# A nanobody against the helical face of a phage protein

The starting design was a 121-residue nanobody, modelled with all three of its CDR loops against a mostly helical patch of a phage protein.

Target sequence: MHQNNLIYKGYRLTAKVSRAGGAIQLEAQPSGPVFTASITVVQAGAVQEGGDEYPVPQFAEGGFVYSPREAVHAAILHGREIVDGLTNTPS

Starting nanobody: QVQLVESGGGLVQAGGSLRLSCTASGYTLFFSRTAWYRQAPGKERELVAAISFLGTLTYADSVKGRFTISRDNTKNTVSLQMDSLKPEDTAVYYCNARQFDLDREEDYDFWGQGTQVTVSS

Computed backbone of the complex, before any changes:
Amino acid sequence: MHQNNLIYKGYRLTAKVSRAGGAIQLEAQPSGPVFTASITVVQAGAVQEGGDEYPVPQFAEGGFVYSPREAVHAAILHGREIVDGLTNTPS
Amino acid sequence: QVQLVESGGGLVQAGGSLRLSCTASGYTLFFSRTAWYRQAPGKERELVAAISFLGTLTYADSVKGRFTISRDNTKNTVSLQMDSLKPEDTAVYYCNARQFDLDREEDYDFWGQGTQVTVSS
């Protein structure tokens, strides 16, 4: 896989990683940076820039991961679920 | 070697309950879609319930409201709580995990050996 994107069933999935920062409410706080991501879904070959950006539900509910690669992985998996819904096909 | 091991099957009277468990070894279920399938004699294997890596739940219409799938990532386990069992639920139940390998861009399926559930009238 290139850095943060994947072609899946005719769509380009692009993960957009964010470092989660200081405004997050206290809990058992991690000692290092944490990461979340969103996913952009665009039909491959589309002329328009960008596509719809979708939140990843786990991250939207306050979840996070400890590496950018894990955030990309989660976002890509969610993007595949979105495309499967659009194409009415199983994964 | 990756293995999925089911447990919790058995014989139960109609209206009763069973809880199936599936524990993975050799890999983590964190990035997996996990599911329960069942196969009765003379029938095709059918999806019963699935939970995506993000927690999205899917149920067959025939089990909605009676069965509950859940996952415990700390125990690397997926479970199926089966309530209000009917004779029609009699089948071998199989645990399935589908993992996408991000680097290879490939899906892999893993299956358990199955556990028998028998619901008597």
């Amino acid at each position: 896989m290139h850095q943060n994107n994947l072609i899946y069933k005719g769509y380009r999935l692009t993960a957009k990683v964010s470092r989660a920062g200081g405004a997050i409410q206290l809990e058992a706080q991690p000692s290092g940076p944490v990461f979340t991501a969103s996913i952009t879904v665009v039909q491959a070959g589309a002329v328009q820039e960008g596509g719809d950006e979708y939140p990843v539900p786990q991250f939207a509910e306050g979840g996070f991961v400890y590496s950018p690669r894990e955030a990309v992985h989660a976002a890509i998996l969610h993007g595949r679920e979105i495309v499967d819904g659009l194409t009415n096909t199983p994964s | 070697q990756v293995q999925l091991v089911e447990s919790g099957g058995g014989l139960v009277q109609a209206g009763g309950s069973l809880r199936l468990s599936c524990t993975a070894s050799g890999y983590t279920l964190f990035f997996s879609r996990t599911a329960w399938y069942r196969q009765a004699p003379g029938k095709e294997r059918e999806l019963v319930a699935a939970i995506s890596f993000l927690g999205t739940l899917t149920y067959a219409d025939s089990v909605k409201g009676r069965f509950t799938i859940s996952r415990d990532n700390t125990k690397n386990t997926v479970s199926l709580q089966m309530d209000s069992l009917k004779p029609e639920d009699t089948a071998v139940y199989y645990c399935n995990a589908r993992q996408f390998d991000l680097d290879r861009e490939e899906d892999y399926d893993f299956w358990g050996q199955g556990t028998q559930v028998t619901v008597s009238s």

Residues are numbered sequentially along each chain, with no antibody numbering scheme. All structures and binding outcomes here are computer predictions, and none was measured.

The nanobody's Phe31 in CDR1, Phe53 in CDR2 and Phe100 in CDR3 gathered around Leu77 of the target, while its Leu54 and Leu102 covered neighboring surface. Polar contacts flanked this group: the nanobody's Ser52 hydrogen-bonded to the target's Glu81, and its Asp103 and Asp107 paired with the target's Arg69 and Arg80.

A script chose the changes, each time building a variant from the best design so far, called the parent. Every changed residue belongs to the nanobody.

## The hydrophobic center and its neighbors

Phe53Met/Leu54Val altered adjacent CDR2 residues. Phe53 had rested on the target's Ala74 and Leu77, and Leu54 on its Pro57 and His78. The variant was a poorer predicted binder, and the model could not place it reliably, so its contacts are unknown. Both replacements are nonpolar, which suggests that shape matters here as well as hydrophobicity.

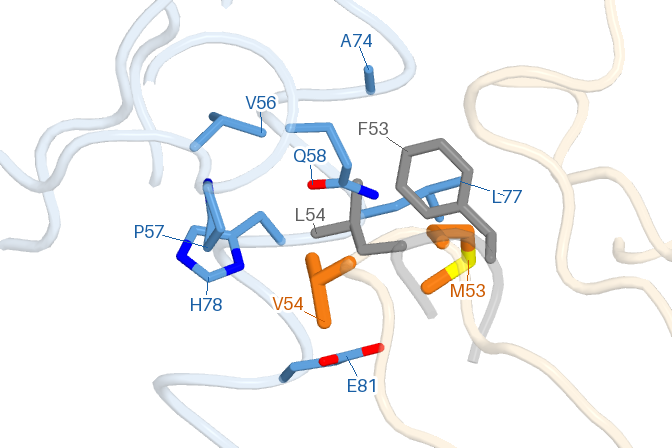
Phe53Met/Leu54Val near the target's Pro57, Ala74, Leu77 and His78, with old side chains in gray, new ones in orange and target residues in blue. Dashes in these pictures mark polar contacts in a single prediction; the discussion ignores those that don't recur across predictions.

Phe53Leu/Arg98Tyr/Phe100Gln replaced Phe53 along with Arg98, which only grazed the target's Ser91, and Phe100, which lay against the target's Leu6, Leu77 and Arg80 and hydrogen-bonded through its backbone to His73. Predicted affinity decreased, and no dependable pose emerged. Removing both aromatic rings may have left the target's Leu77 poorly covered.

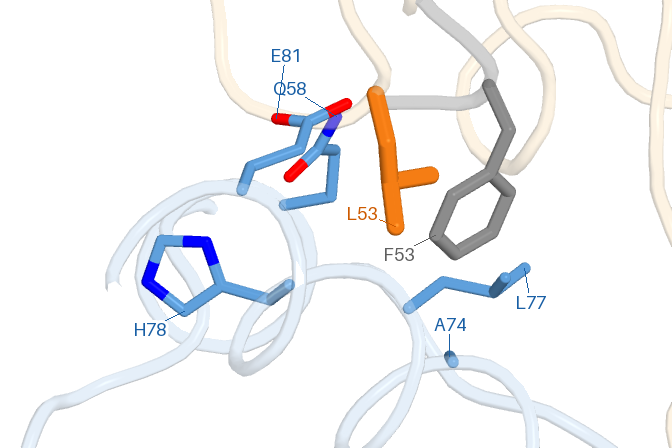
Phe53Leu beside the target's Ala74, Leu77 and His78.

Phe31Gly/Leu54Arg/Leu102Tyr reached into every CDR. Besides Leu54, it replaced Phe31, which contacted the target's Glu70, His73 and Leu77, and Leu102, which touched its Met1, His73 and Ile76. This variant underperformed in silico, with an uncertain placement. Glycine has no side chain to fill the space a ring leaves, though the charged arginine or bulky tyrosine could also have been responsible.

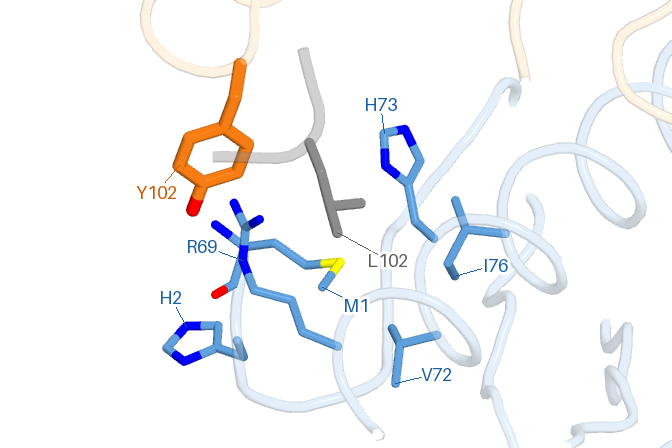
Leu102Tyr, overlaid on the parent's pose, near the target's Met1, His73 and Ile76.

Ser52Gly/Leu54Ile removed the hydroxyl at the nanobody's link to target Glu81 and reshaped the side chain over Pro57 and His78. It was predicted to bind worse and had no clear docked position. Glycine cannot offer a side-chain hydrogen bond, and isoleucine branches closer to the backbone than leucine, so either might have disturbed CDR2.

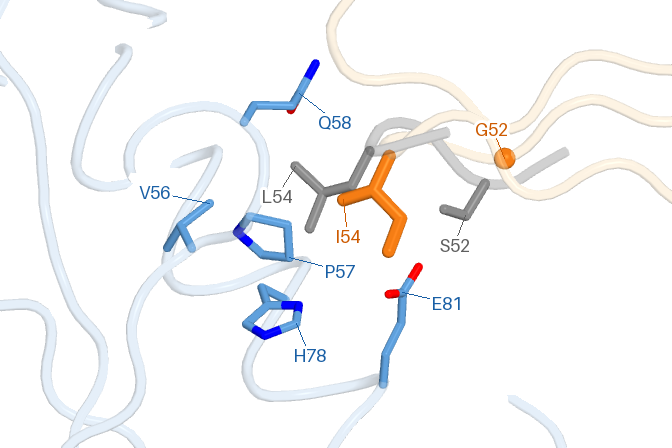
Ser52Gly/Leu54Ile with the target's Pro57, His78 and Glu81.

In Phe53Leu/Leu102Val, smaller nonpolar residues took over the contacts with the target's Ala74 and Leu77 on one side and its Met1, His73 and Ile76 on the other. Predicted affinity fell, and the pose was unresolved. The shorter side chains may simply have failed to reach the surfaces their predecessors covered.

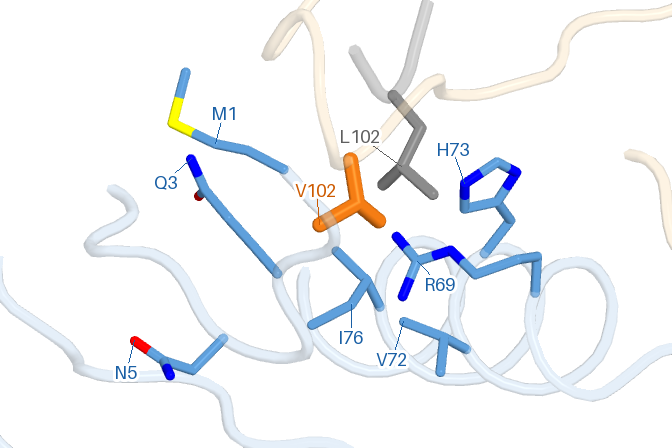
Leu102Val near the target's Met1, His73 and Ile76.

## The polar rim and the hydrophobic contacts beside it

Phe30Asn/Phe53Tyr/Asp103Tyr changed a residue that brushed the target's Gln58, added a hydroxyl to the ring over Ala74 and Leu77, and replaced the salt-bridge partner of Arg69. The result was a poorer predicted binder without a trustworthy pose. Tyrosine cannot supply the aspartate's charge, and a hydroxyl at position 53 might be awkward against a nonpolar surface.

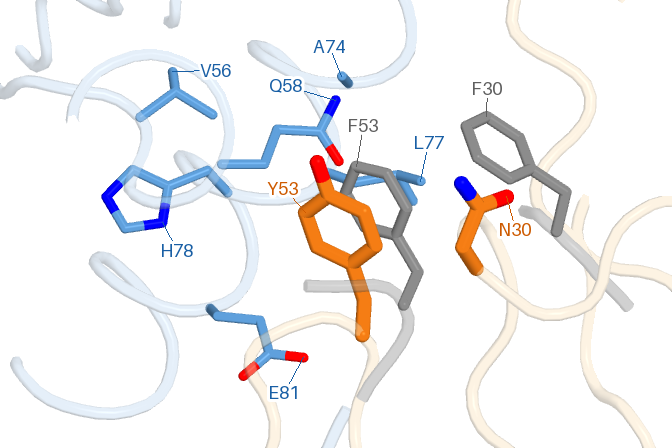
Phe30Asn/Phe53Tyr near the target's Gln58, Ala74 and Leu77.

Phe100Asp/Glu105Leu moved an acidic group within CDR3. Phe100 had covered the target's Leu6, Leu77 and Arg80, and Glu105 had lain along its Met1 and Leu6. The variant underperformed in silico and could not be docked with confidence. An aspartate might in principle pair with Arg80, but between two leucines it would probably shed water for little return.

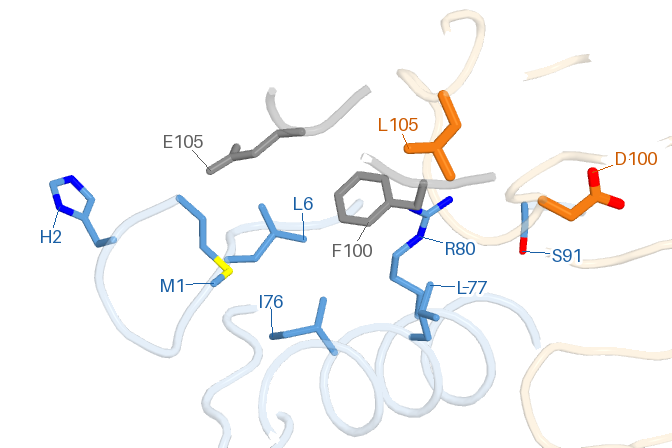
Phe100Asp/Glu105Leu, overlaid on the parent's pose, with the target's Met1, Leu6, Leu77 and Arg80.

Leu54Gln/Leu102Ser/Glu105Arg put polar residues in place of the leucines facing the target's Pro57 and Ile76, and reversed the charge beside its Met1 and Leu6. Binding was predicted to be weaker, with no settled pose. Lost nonpolar contact is one plausible cause, and another is the added positive charge in a loop that approaches target arginines.

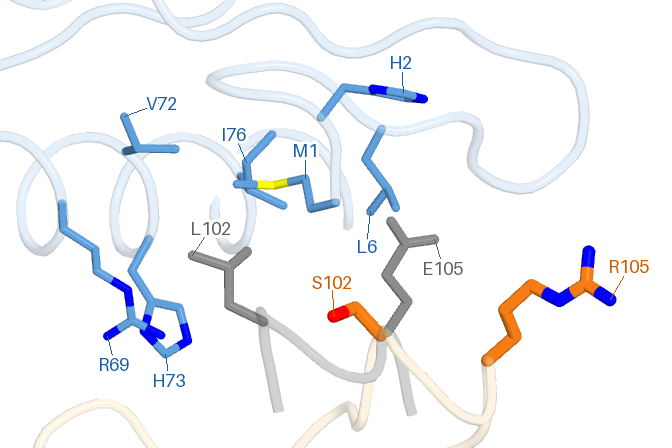
Leu102Ser/Glu105Arg, overlaid on the parent's pose, near the target's Met1, Leu6, His73 and Ile76.

Phe53Val/Leu54Phe/Asp103Asn shifted the CDR2 ring from the position facing the target's Ala74 and Leu77 to the one facing Pro57 and His78, and neutralized the partner of Arg69. Predicted affinity decreased, and the placement was again doubtful. A ring one position along may be no substitute, although losing the charge pair could explain the result too.

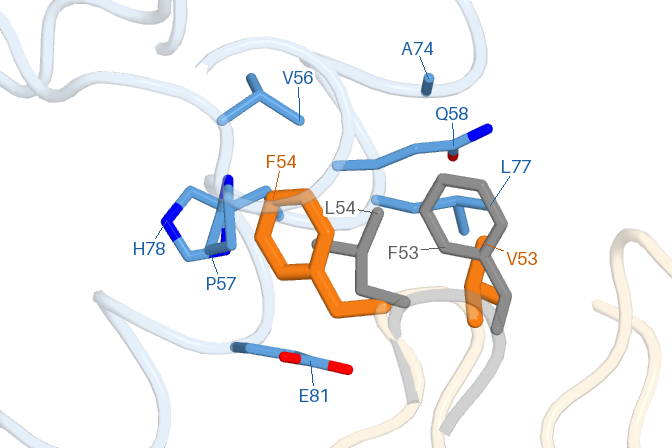
Phe53Val/Leu54Phe, overlaid on the parent's pose, with the target's Pro57, Ala74, Leu77 and His78.

## CDR2 near the target's Glu81

Ser52Asn/Thr58Asn exchanged the hydrogen-bond partner of the target's Glu81 and a residue with no consistent target contact. This variant outperformed the parent in silico and took its place. Asn52 kept the bond to Glu81, Asn58 made no steady contact, and the nanobody's Phe53 now also touched the target's His78. A small adjustment of the loop may have helped, but the effects of the two changes could not be separated.

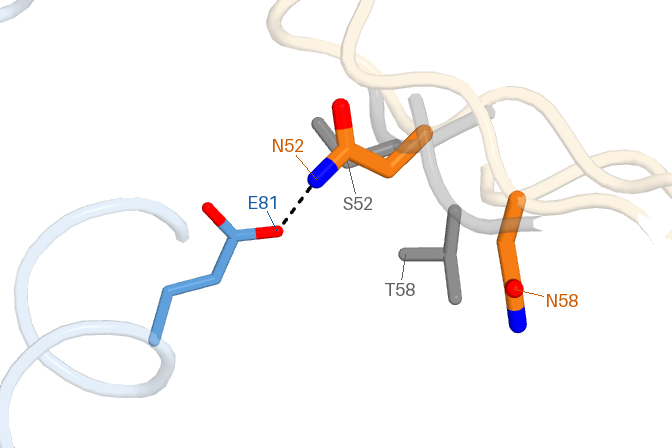
Ser52Asn/Thr58Asn with the target's Glu81.

## CDR1 and CDR3 along the helix

Phe30Tyr/Phe100Tyr added a hydroxyl to each of two rings in the new parent. Phe30 skimmed the target's Gln58, while Phe100 sat among its Leu6, Ile76, Leu77 and Arg80. The variant was predicted to bind far worse, and the model offered no credible pose. Even this modest addition may crowd the site at position 100 or bury an unpaired polar group, though position 30 may have contributed.

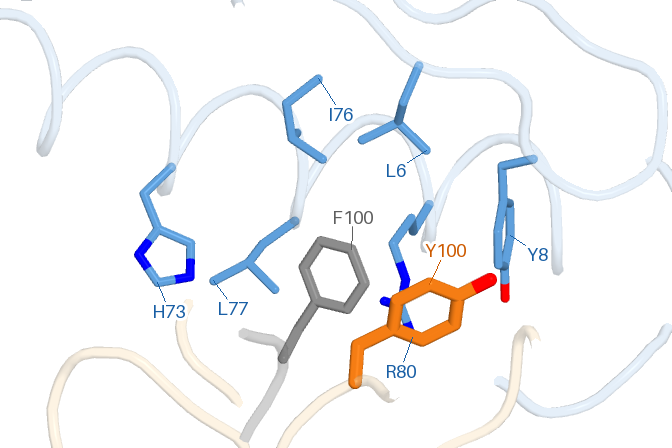
Phe100Tyr, overlaid on the parent's pose, among the target's Leu6, Ile76, Leu77 and Arg80.

Leu102Asn/Asp107Gln placed neutral amides where the leucine had met the target's His73 and Ile76 and the aspartate had paired with Arg80. Predicted affinity dropped sharply, leaving the binding mode undefined. Amides can hydrogen-bond, but they probably replaced neither the leucine's nonpolar surface nor the aspartate's charge.

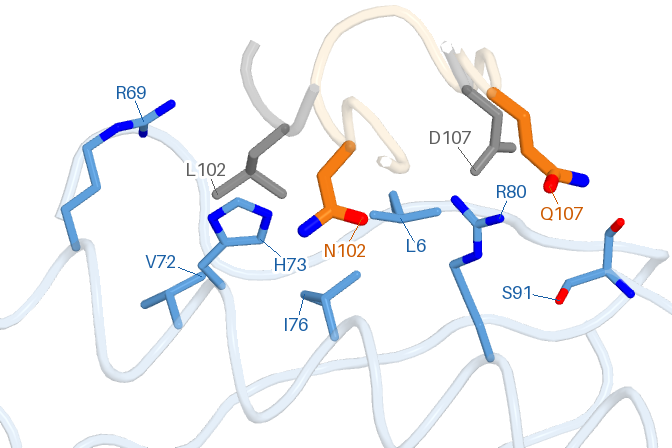
Leu102Asn/Asp107Gln, overlaid on the parent's pose, near the target's His73, Ile76 and Arg80.

## The Pro57 and Glu81 edge, and the loops around it

Asn52Ser/Leu54Tyr/Asn58Thr restored the original residues at position 52, opposite the target's Glu81, and at the noncontacting position 58, while putting tyrosine against Pro57 and His78. It was a poorer predicted binder than the parent and lacked a reliable pose. The ring may have been too bulky, but the reversions alone would have returned the design to its weaker predicted starting point.

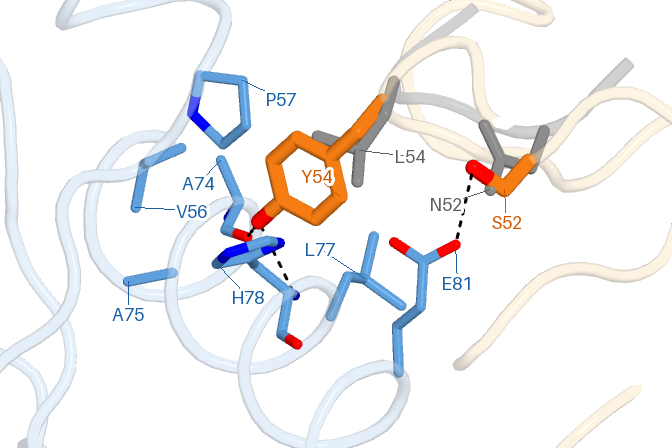
Asn52Ser/Leu54Tyr with the target's Pro57, His78 and Glu81.

Phe31Tyr/Asp107Ser altered the ring lying across the target's Glu70, His73, Ala74 and Leu77, together with the acid paired to Arg80. This variant underperformed by a wide margin in silico, and its position on the target was uncertain. Both variants that removed Asp107 fared very badly, which is consistent with an important salt bridge, although each carried another change.

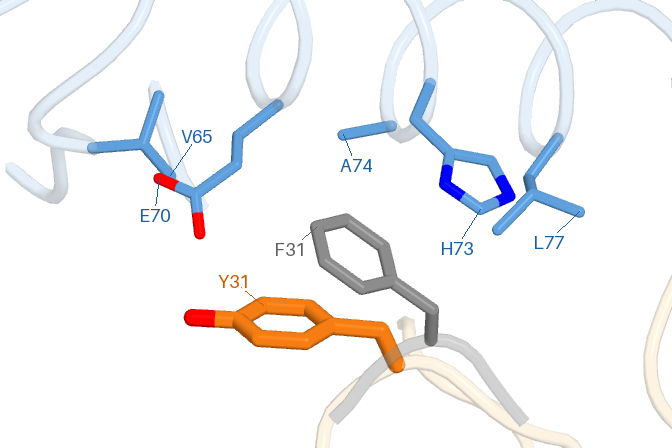
Phe31Tyr, overlaid on the parent's pose, beside the target's Glu70, His73, Ala74 and Leu77.

Asn52Ser/Leu54Met returned serine to the position bonded to the target's Glu81 and put methionine where leucine met Pro57 and His78. Predicted affinity increased, and this became the parent, with Asn58 retained. Ser52 held the Glu81 bond. Met54 kept the leucine's contacts and also reached the target's Gln58 and Glu81, while the nanobody backbone at both 53 and 54 now hydrogen-bonded to Glu81. A flexible, unbranched side chain may have let the loop settle around that glutamate.

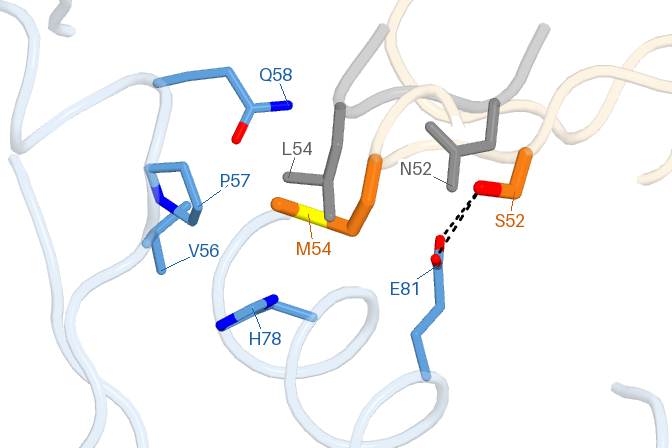
Asn52Ser/Leu54Met near the target's Pro57, Gln58, His78 and Glu81.

Met54Ser/Gln99Glu/Arg104Leu shortened the side chain spanning the target's Pro57, Gln58, His78 and Glu81, and changed two CDR3 residues that had no persistent target contact. The variant was a far better predicted binder and was carried forward. Ser54 hydrogen-bonded to His78 and Glu81 and kept its backbone bond to Glu81. The nanobody's Phe53 gained contact with the target's Val56 and Gln58, and its Phe30 with Val65.

A small polar residue may have allowed a closer fit than the larger ones tried at position 54. Glu99 and Leu104 still made no steady contact, but they left CDR3 more negative, which could suit the target's arginines or alter the loop's shape. No single change can take the credit.

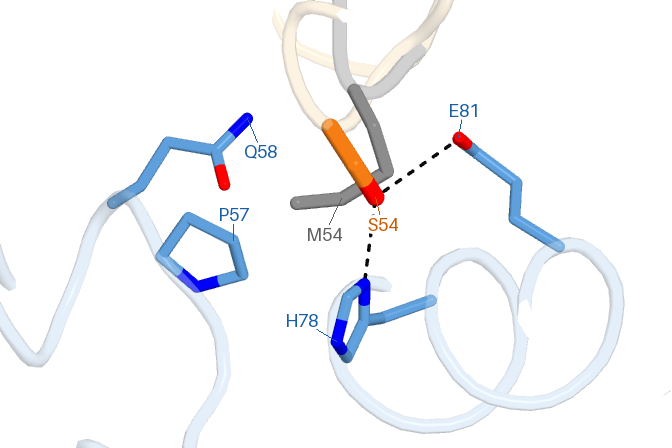
Met54Ser with the target's Pro57, Gln58, His78 and Glu81.

## The whole interface

The best design overall combined Leu54Ser/Thr58Asn/Gln99Glu/Arg104Leu relative to the start. It was predicted to bind far better than the starting nanobody, and its interface was modelled with confidence.

Final nanobody: QVQLVESGGGLVQAGGSLRLSCTASGYTLFFSRTAWYRQAPGKERELVAAISFSGTLNYADSVKGRFTISRDNTKNTVSLQMDSLKPEDTAVYYCNAREFDLDLEEDYDFWGQGTQVTVSS

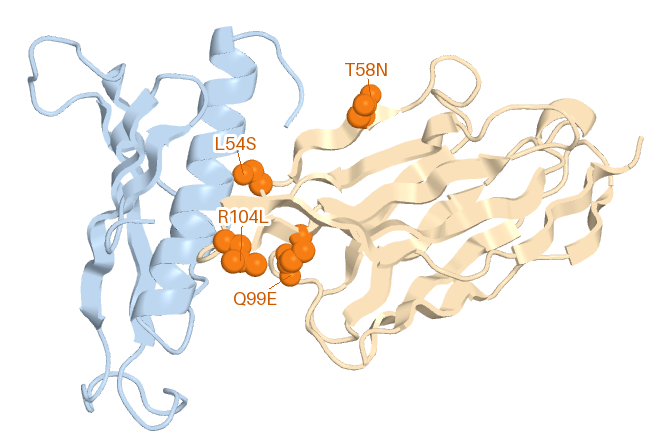
The final complex, with the target in pale blue, the nanobody in pale orange and side chains that differ from the start as orange spheres.

The predictions favor phenylalanine at nanobody positions 31, 53 and 100, surrounding the target's Leu77, and leucine at 102 against its His73 and Ile76. At the rim, they favor the acids Asp103 and Asp107 opposite the target's Arg69 and Arg80, with Glu105 along Met1 and Leu6 and Phe30 reaching Gln58 and Val65. In CDR2, they favor small hydrogen-bonding residues at 52 and 54, where side chains and loop backbone together engage the target's Glu81 and Ser54 also bonds to His78.

The predictions argue against shrinking the central rings or giving them hydroxyls, replacing Leu102, removing the rim acids, or putting aromatic or beta-branched residues at 54. Because every variant combined changes, these preferences are better supported as a pattern than position by position. What they favor overall is an intact hydrophobic center, acids facing the target's arginines, and a close polar fit around its Glu81.